# Refining a nanobody against an Mrr domain protein

The target is a type IV restriction endonuclease Mrr domain-containing protein, possibly a single domain of it. The nanobody's site is a mostly helical surface with contributions from loops.

Target sequence: MTGYEFEHFLKTLFGKMGYRVEHTKLSGDQGADLIISKLGEKIVVQAKRQSAKINNKAIQQAVAAVKHYGADRGMVVTNSQFTRSAVELANSNNIELLNRSELQKLIGKYF

Starting nanobody: QVQLVESGGGLVQPGGSLRLSCVASGFISSDIITNWFRQAPGKEREFVAGVLVFLDMIYYADSVKGRFTVSRDDAKNTVYLQMNSLKPEDTGVYYCKRHDLPDNSYLWGQGTQVTVSS

Computed backbone of the complex, before any changes:
């Protein structure tokens, strides 16, 4: 399963959650795959489809994307888990994390 | 046109088992979600369990976790719900819902009755 298919699924999910959703360019993601907005808040989203845990490198990329796109905050979404260091870094940088179990709950709620 | 047909419901004693089937009559994309819902009389329809095919992600409501199992037979275009250790509170009409992600479209089956009673 490609990263593009995961991004398409997330676009549908966030749309059902009431967000306006835009793709970033595929080759020039600048640390973000989607830009979502709701109630005047702009969020950059990094989508990580992989079996290994997501480390703090992904969080650092999300922080940079917030600055690049002028967003209010960032989000990293994965079908996997986050390392402890990734969680700690996200908390200190206002990056929201959605792991596998949270994603599964959202699918059950919105599909 | 695609249609969904649930089957396998029936009357069973507490502690018993049933296996429900959700059969699709049309073409199946790999980008689908199949969710099971149930509805008891006088209640809202509630999520039970499901599968997101392209991520091979199977998920359950807390109330059924450990007792129900979702599986697939892609050759038969079928998703199964194996229900073990059934309780009276599992009684209701069980529906499958299939969401086709490329189209952002969905279908409901017509439902199959499950009754757990002593």
């Amino acid at each position: 399963m490609t990263g593009y298919e995961f991004e398409h699924f997330l676009k549908t999910l966030f749309g059902k959650m009431g967000y306006r959703v835009e793709h970033t360019k595929l080759s020039g993601d600048q640390g973000a795959d989607l830009i979502i907005s709701k109630l005047g808040e702009k969020i950059v989203v990094q989508a990580k489809r992989q079996s290994a845990k997501i480390n703090n490198k992904a969080i650092q990329q999300a922080v940079a994307a917030v600055k690049h796109y002028g967003a209010d905050r960032g989000m990293v979404v994965t079908n996997s888990q986050f390392t402890r260091s990734a969680v700690e870094l996200a908390n200190s940088n206002n990056i929201e994390l959605l792991n596998r179990s949270e994603l599964q709950k959202l699918i059950g709620k919105y599909f | 046109q695609v249609q969904l047909v649930e089957s396998g419901g029936g009357l069973v004693q507490p502690g018993g088992s049933l296996r429900l089937s959700c059969v699709a009559s049309g073409f199946i994309s790999s980008d689908i979600i199949t969710n099971w819902f149930r509805q008891a009389p006088g209640k809202e329809r509630e999520f039970v369990a499901g599968v997101l095919v392209f991520l091979d992600m199977i998920y359950y409501a807390d109330s059924v976790k450990g007792r129900f199992t979702v599986s697939r037979d892609d050759a038969k275009n079928t998703v199964y719900l194996q229900m073990n250790s059934l309780k009276p509170e599992d009684t209701g009409v069980y529906y499958c819902k299939r969401h086709d992600l490329p189209d952002n479209s969905y279908l409901w089956g017509q439902g199959t009755q499950v009754t757990v009673s002593s």

Numbering runs sequentially along each chain, not by an antibody scheme. All structures and changes in binding here are computed rather than measured.

The site includes the target's hydrophobic F6, F9, I107 and F111, along with its polar or charged E5, T12, K16, R49, N79, R100 and Q104. Each mutant is built on the running best, initially the starting nanobody.

## 1. L55Y

Binder L55, in CDR2, rests against target F6, R49 and N79. By the model's reckoning, the L55Y mutant is a far weaker binder than the running best.

Tyrosine hydrogen-bonds to the backbone of target T2 and F6, but binder F54 loses its packing against F6 and F9. The larger ring probably displaces its neighbour. Leucine stays.

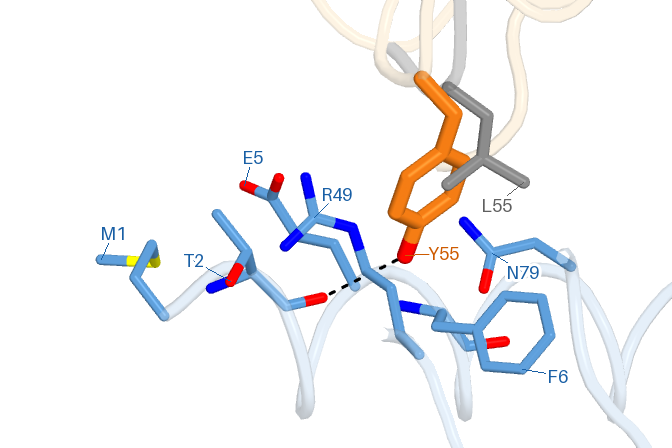
L55Y near target T2, F6, R49 and N79, with the old side chain gray, the new one orange and target residues blue. Dashes in these pictures mark polar contacts in a single prediction; the text counts only contacts that most of the models share.

## 2. L101M

In CDR3, binder L101 touches target F9 and F111. With L101M, predicted binding comes out about equal to the running best.

Methionine keeps both contacts and adds target T12. One flexible hydrophobic side chain apparently serves as well as the other, and L101 is retained.

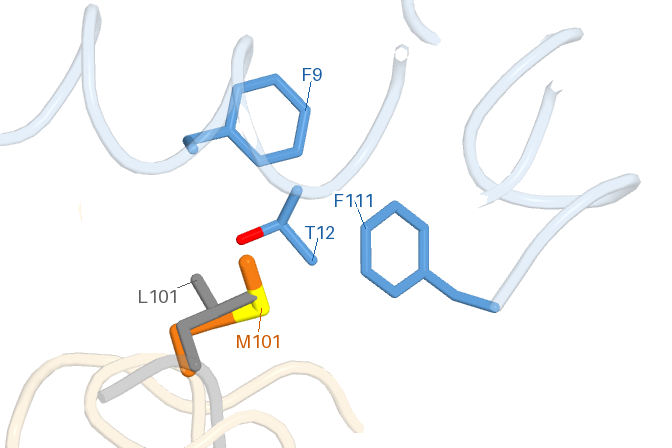
L101M beside target F9, T12 and F111.

## 3. H99F

Binder H99, also in CDR3, lies against target F111. With H99F, the modelled association seems to improve, and this mutant becomes the running best.

Phenylalanine keeps F111 and reaches target T12 and K16. Its nonpolar ring plausibly suits the threonine methyl group and the lysine's carbon chain better than histidine does.

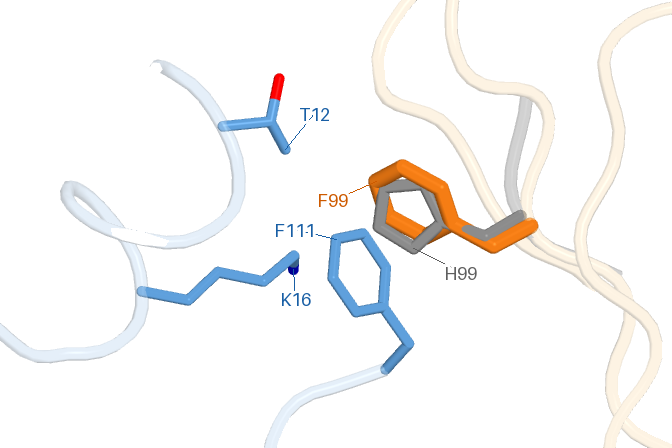
H99F beside target T12, K16 and F111.

## 4. F54N+D56Q+L101Y

In CDR2, F54 contacts target Y4, F6, F9 and R49, and the backbone of D56 hydrogen-bonds to target R100. Binder L101 meets target Y4, F9 and F111. If we introduce F54N+D56Q+L101Y, the prediction is much looser binding.

N54 and Q56 only graze the target, while Y101 contacts target F9 and T12 but leaves F111. Lost hydrophobic packing is a likely cause, though no substitution can be singled out.

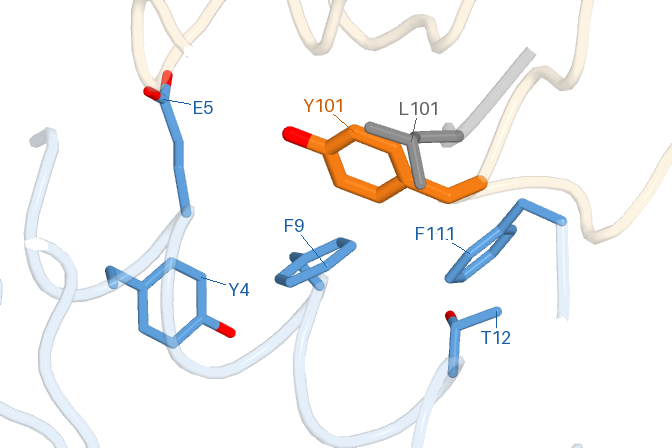
L101Y among target Y4, F9, T12 and F111.

## 5. N35S+D56S+F99L+N104R

Binder N35, in CDR1, hydrogen-bonds to the backbone of target F111, and D56 bonds to target R100. In CDR3, F99 covers target T12, K16 and F111, while binder N104 just brushes T12. The model rates this mutant a far weaker binder.

It yields no reliable bound structure, so new contacts cannot be read. Disturbing two partners of target F111 together may contribute.

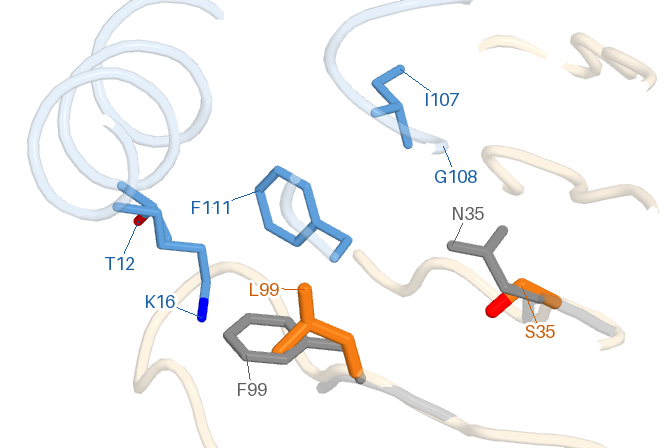
F99L and N35S, laid onto the earlier design's pose, near target T12, K16 and F111.

## 6. N35S+L55H+M57I

Binder N35 bonds to target F111, L55 touches target F6, F9 and R49, and M57 in CDR2 lies along target N79, R100 and Q104. With all three substitutions, computed binding comes out far weaker.

The binder cannot be placed with confidence. A shorter hydrogen-bonding group, a polar ring and a branched side chain could each spoil the fit.

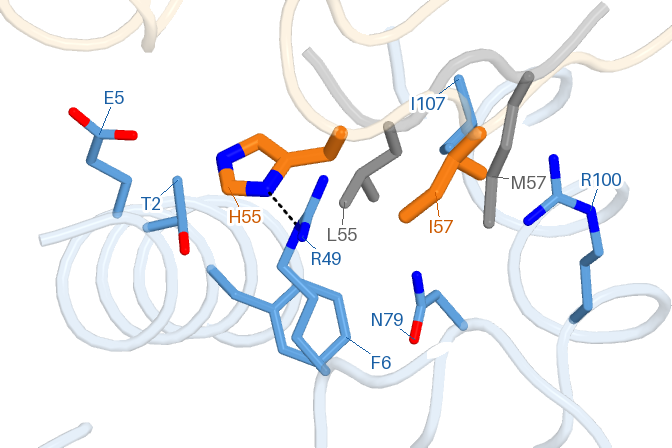
L55H and M57I near target F6, R49, N79 and R100.

## 7. T34M+F54M+I58T

Binder T34, in CDR1, has no stable target contact. F54 meets target Y4, F6, F9 and R49, and I58 in CDR2 skims target Q104. With T34M+F54M+I58T, the predicted association seems to improve, and all three are carried forward.

M54 packs against target E5 and F9 and keeps the backbone hydrogen bond to R49. The T58 backbone bonds to target Q104, while M34 still makes no steady contact. Elsewhere, binder S30 gains a hydrogen bond to target E5 and Y59 reaches target G108, though binder K97 loses its packing on F111. The loops may settle more favorably, but the credit belongs to the set.

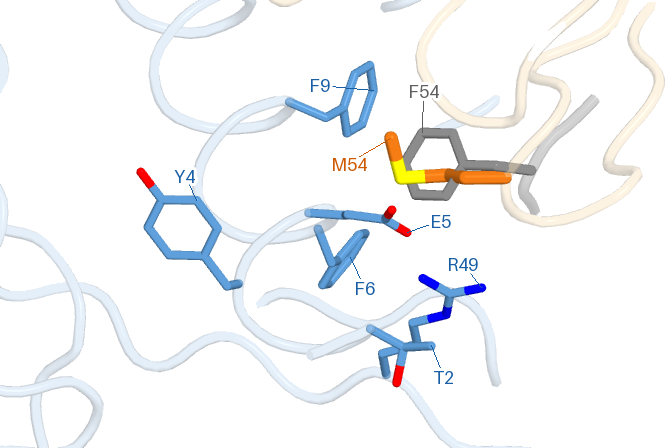
F54M among target E5, F6, F9 and R49.

## 8. D31L

Binder D31, in CDR1, has no lasting contact in the running best. If we introduce D31L, the model shows steady binding.

Leucine rests against target E5, but this contact seems to be worth little alone. The running best is unchanged.

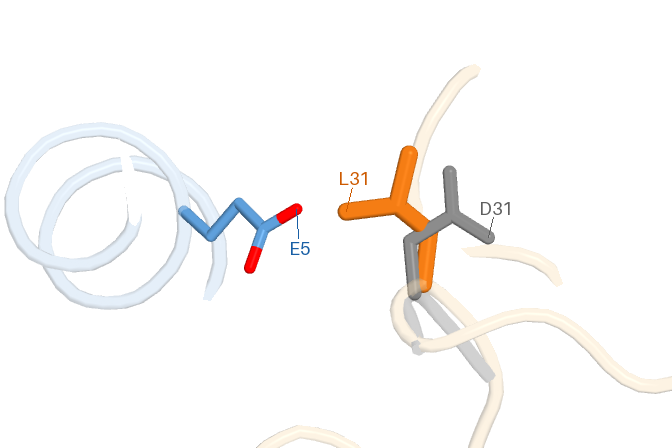
D31L beside target E5.

## 9. L52D

Binder L52, in CDR2, sits against target F9 and I107. By the model's reckoning, L52D makes a far weaker binder.

No dependable complex emerges. Burying a carboxylate against these nonpolar residues would probably strip it of water without offering a polar partner.

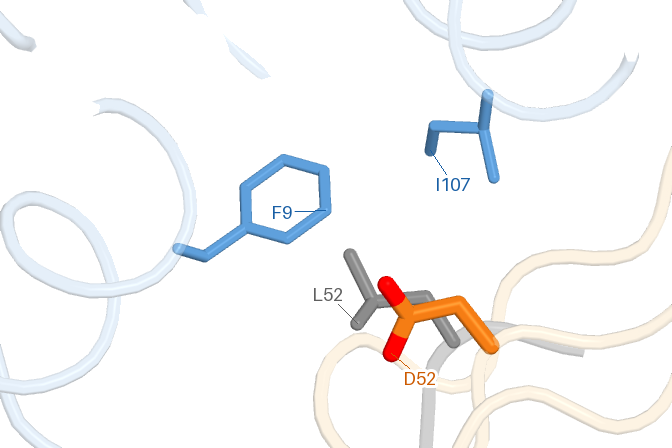
L52D beside target F9 and I107.

## 10. L55D+D56Q+M57N+L101T

Binder L55 touches target F6, R49 and N79, D56 grazes target R100, and M57 covers target R100, L103 and Q104. L101 meets target H8, F9, T12 and F111. With these four substitutions, predicted binding comes out much weaker.

The binder's placement is uncertain. Turning three hydrophobic contact residues polar or charged likely removes too much nonpolar surface.

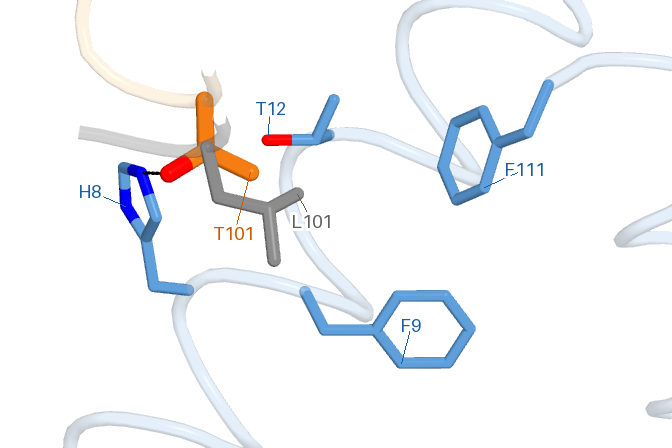
L101T near target H8, F9, T12 and F111.

## 11. T58A+Y59R+K97H+F99K

In CDR2, T58 bonds to target Q104, and Y59 lies across target Q104, I107 and G108. In CDR3, K97 brushes target F111, and F99 meets target T12, K16 and F111. With this set, the modelled association seems to deteriorate sharply.

There is no trustworthy structure to inspect. Two aromatic rings give way to positive charges, which may cost packing and repel target K16.

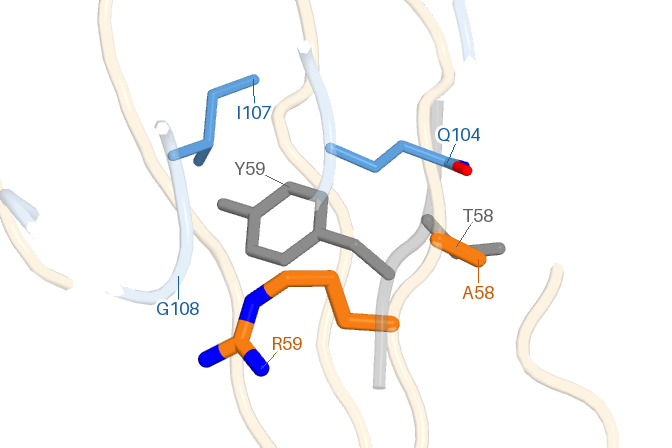
Y59R and T58A near target Q104, I107 and G108.

## 12. I33T

Binder I33, in CDR1, bridges target F9 and F111. If we introduce I33T, we see far looser predicted binding.

Threonine keeps only F111, and binder S30, L55 and L101 each lose a contact too. The smaller, more polar side chain appears to unsettle the surrounding interface.

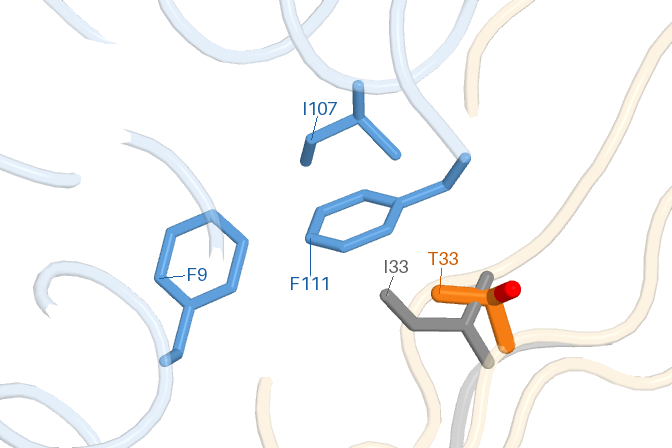
I33T near target F9, I107 and F111.

## 13. D31L+I32T+V53I+P102S

Binder D31 and I32 in CDR1 and V53 in CDR2 make no steady contact, and P102 in CDR3 only skims target H8. The model rates this mutant a stronger binder, and it becomes the running best.

L31 touches target E5, while the other three gain no contacts. Since D31L alone was neutral, the gain presumably needs at least one of its companions. The contacts do not explain it.

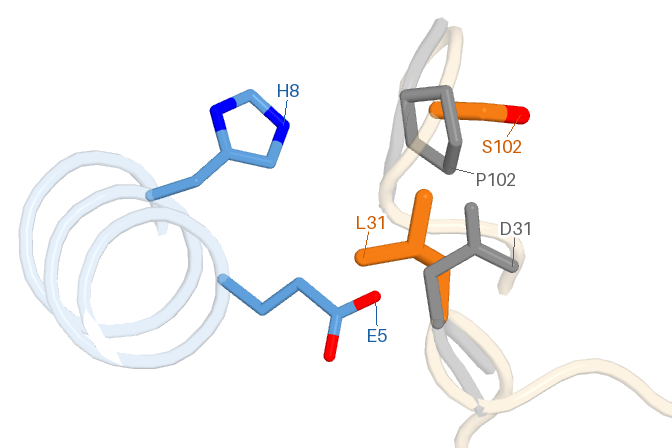
D31L and P102S near target E5 and H8.

## 14. L55A

Binder L55 still rests on target F6, R49 and N79. With L55A, computed binding comes out weaker than for the running best.

Alanine makes no lasting contact and is probably too short. Together with L55Y, this suggests a space suited to a medium-sized side chain.

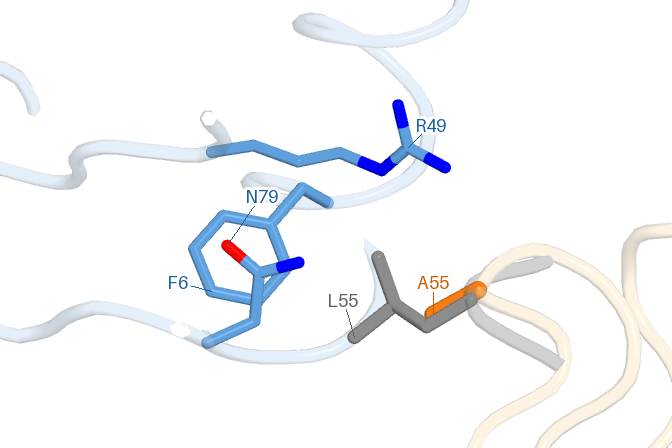
L55A near target F6, R49 and N79.

## 15. I33M

Binder I33 contacts target F9 and F111. With I33M, the predicted association seems to deteriorate.

Methionine trades target F9 for I107. Binder N35 loses its hydrogen bond to F111, and L52 and Y59 each lose a contact. Both replacements at position 33 give up target F9, so isoleucine's shape likely matters as well as its hydrophobicity.

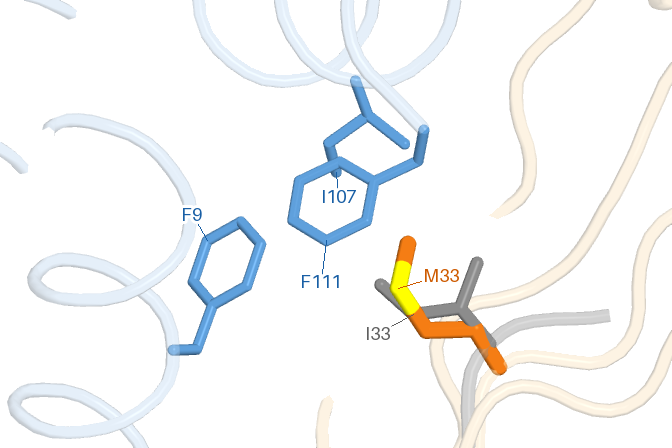
I33M near target F9, I107 and F111.

## 16. F99Y

Binder F99 lies against target T12, K16 and F111. If we introduce F99Y, binding is expected to stay about the same.

Tyrosine makes the same contacts, suggesting that the ring does the work and the hydroxyl adds little. F99 is retained.

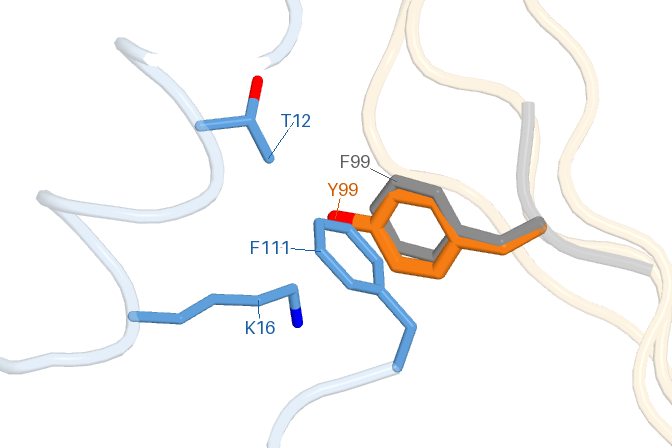
F99Y beside target T12, K16 and F111.

## 17. N35F+M54V+T58A

Binder N35 bonds to target F111, M54 meets target E5, F6, F9 and R49, and T58 bonds to target Q104. By the model's reckoning, this mutant is a far weaker binder.

F35 touches F111 without the hydrogen bond, and V54 reaches only target M1 and E5. Binder I33 also loses target F9, and framework F47 loses target G108. A58 preserves the backbone bond, so the other two substitutions are likelier causes, though neither is isolated.

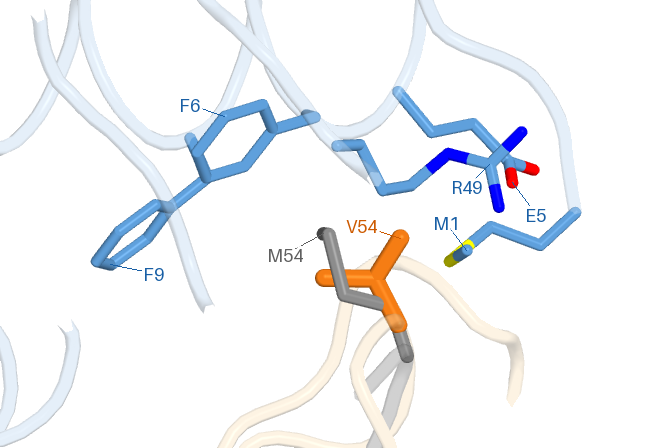
M54V among target M1, E5, F6, F9 and R49.

## The resulting design

The best design overall is mutant 13, which carries D31L+I32T+T34M+V53I+F54M+I58T+H99F+P102S relative to the start. It is predicted to bind far better than the starting nanobody, with a confidently modelled interface.

Final sequence: QVQLVESGGGLVQPGGSLRLSCVASGFISSLTIMNWFRQAPGKEREFVAGVLIMLDMTYYADSVKGRFTVSRDDAKNTVYLQMNSLKPEDTGVYYCKRFDLSDNSYLWGQGTQVTVSS

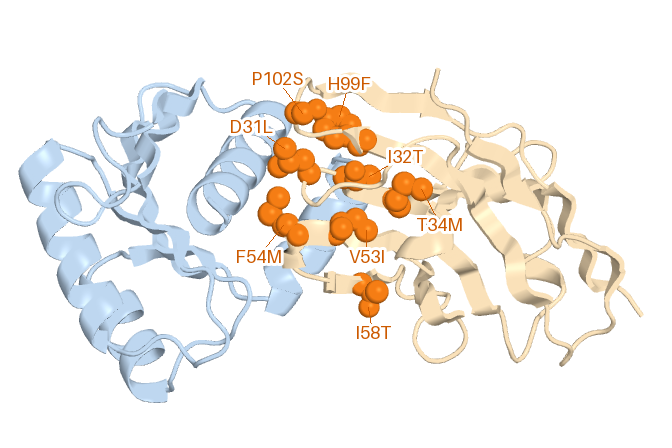
The final complex, with the target pale blue, the binder pale orange and side chains that differ from the start as orange spheres.

## What this target wants

The predictions favor a binder that covers the target's F6, F9, I107 and F111 with well-fitted hydrophobic side chains. Single substitutions give the clearest guidance: isoleucine at binder position 33, leucine at 52 and 55, phenylalanine or tyrosine at 99, and leucine or methionine at 101.

Binder M54, M57 and Y59 extend this packing, although they are varied only in combinations. Hydrogen bonds complete the modelled interface, from binder S30 to target E5, from N35 to the target F111 backbone, and from the binder backbone at 54, 58 and 101 to target R49, Q104 and H8.

The predictions disfavor charged or small polar residues on the hydrophobic face, much larger or smaller side chains at 55, and substitutions that pull position 33 away from target F9. A new contact is best judged alongside what its neighbours lose.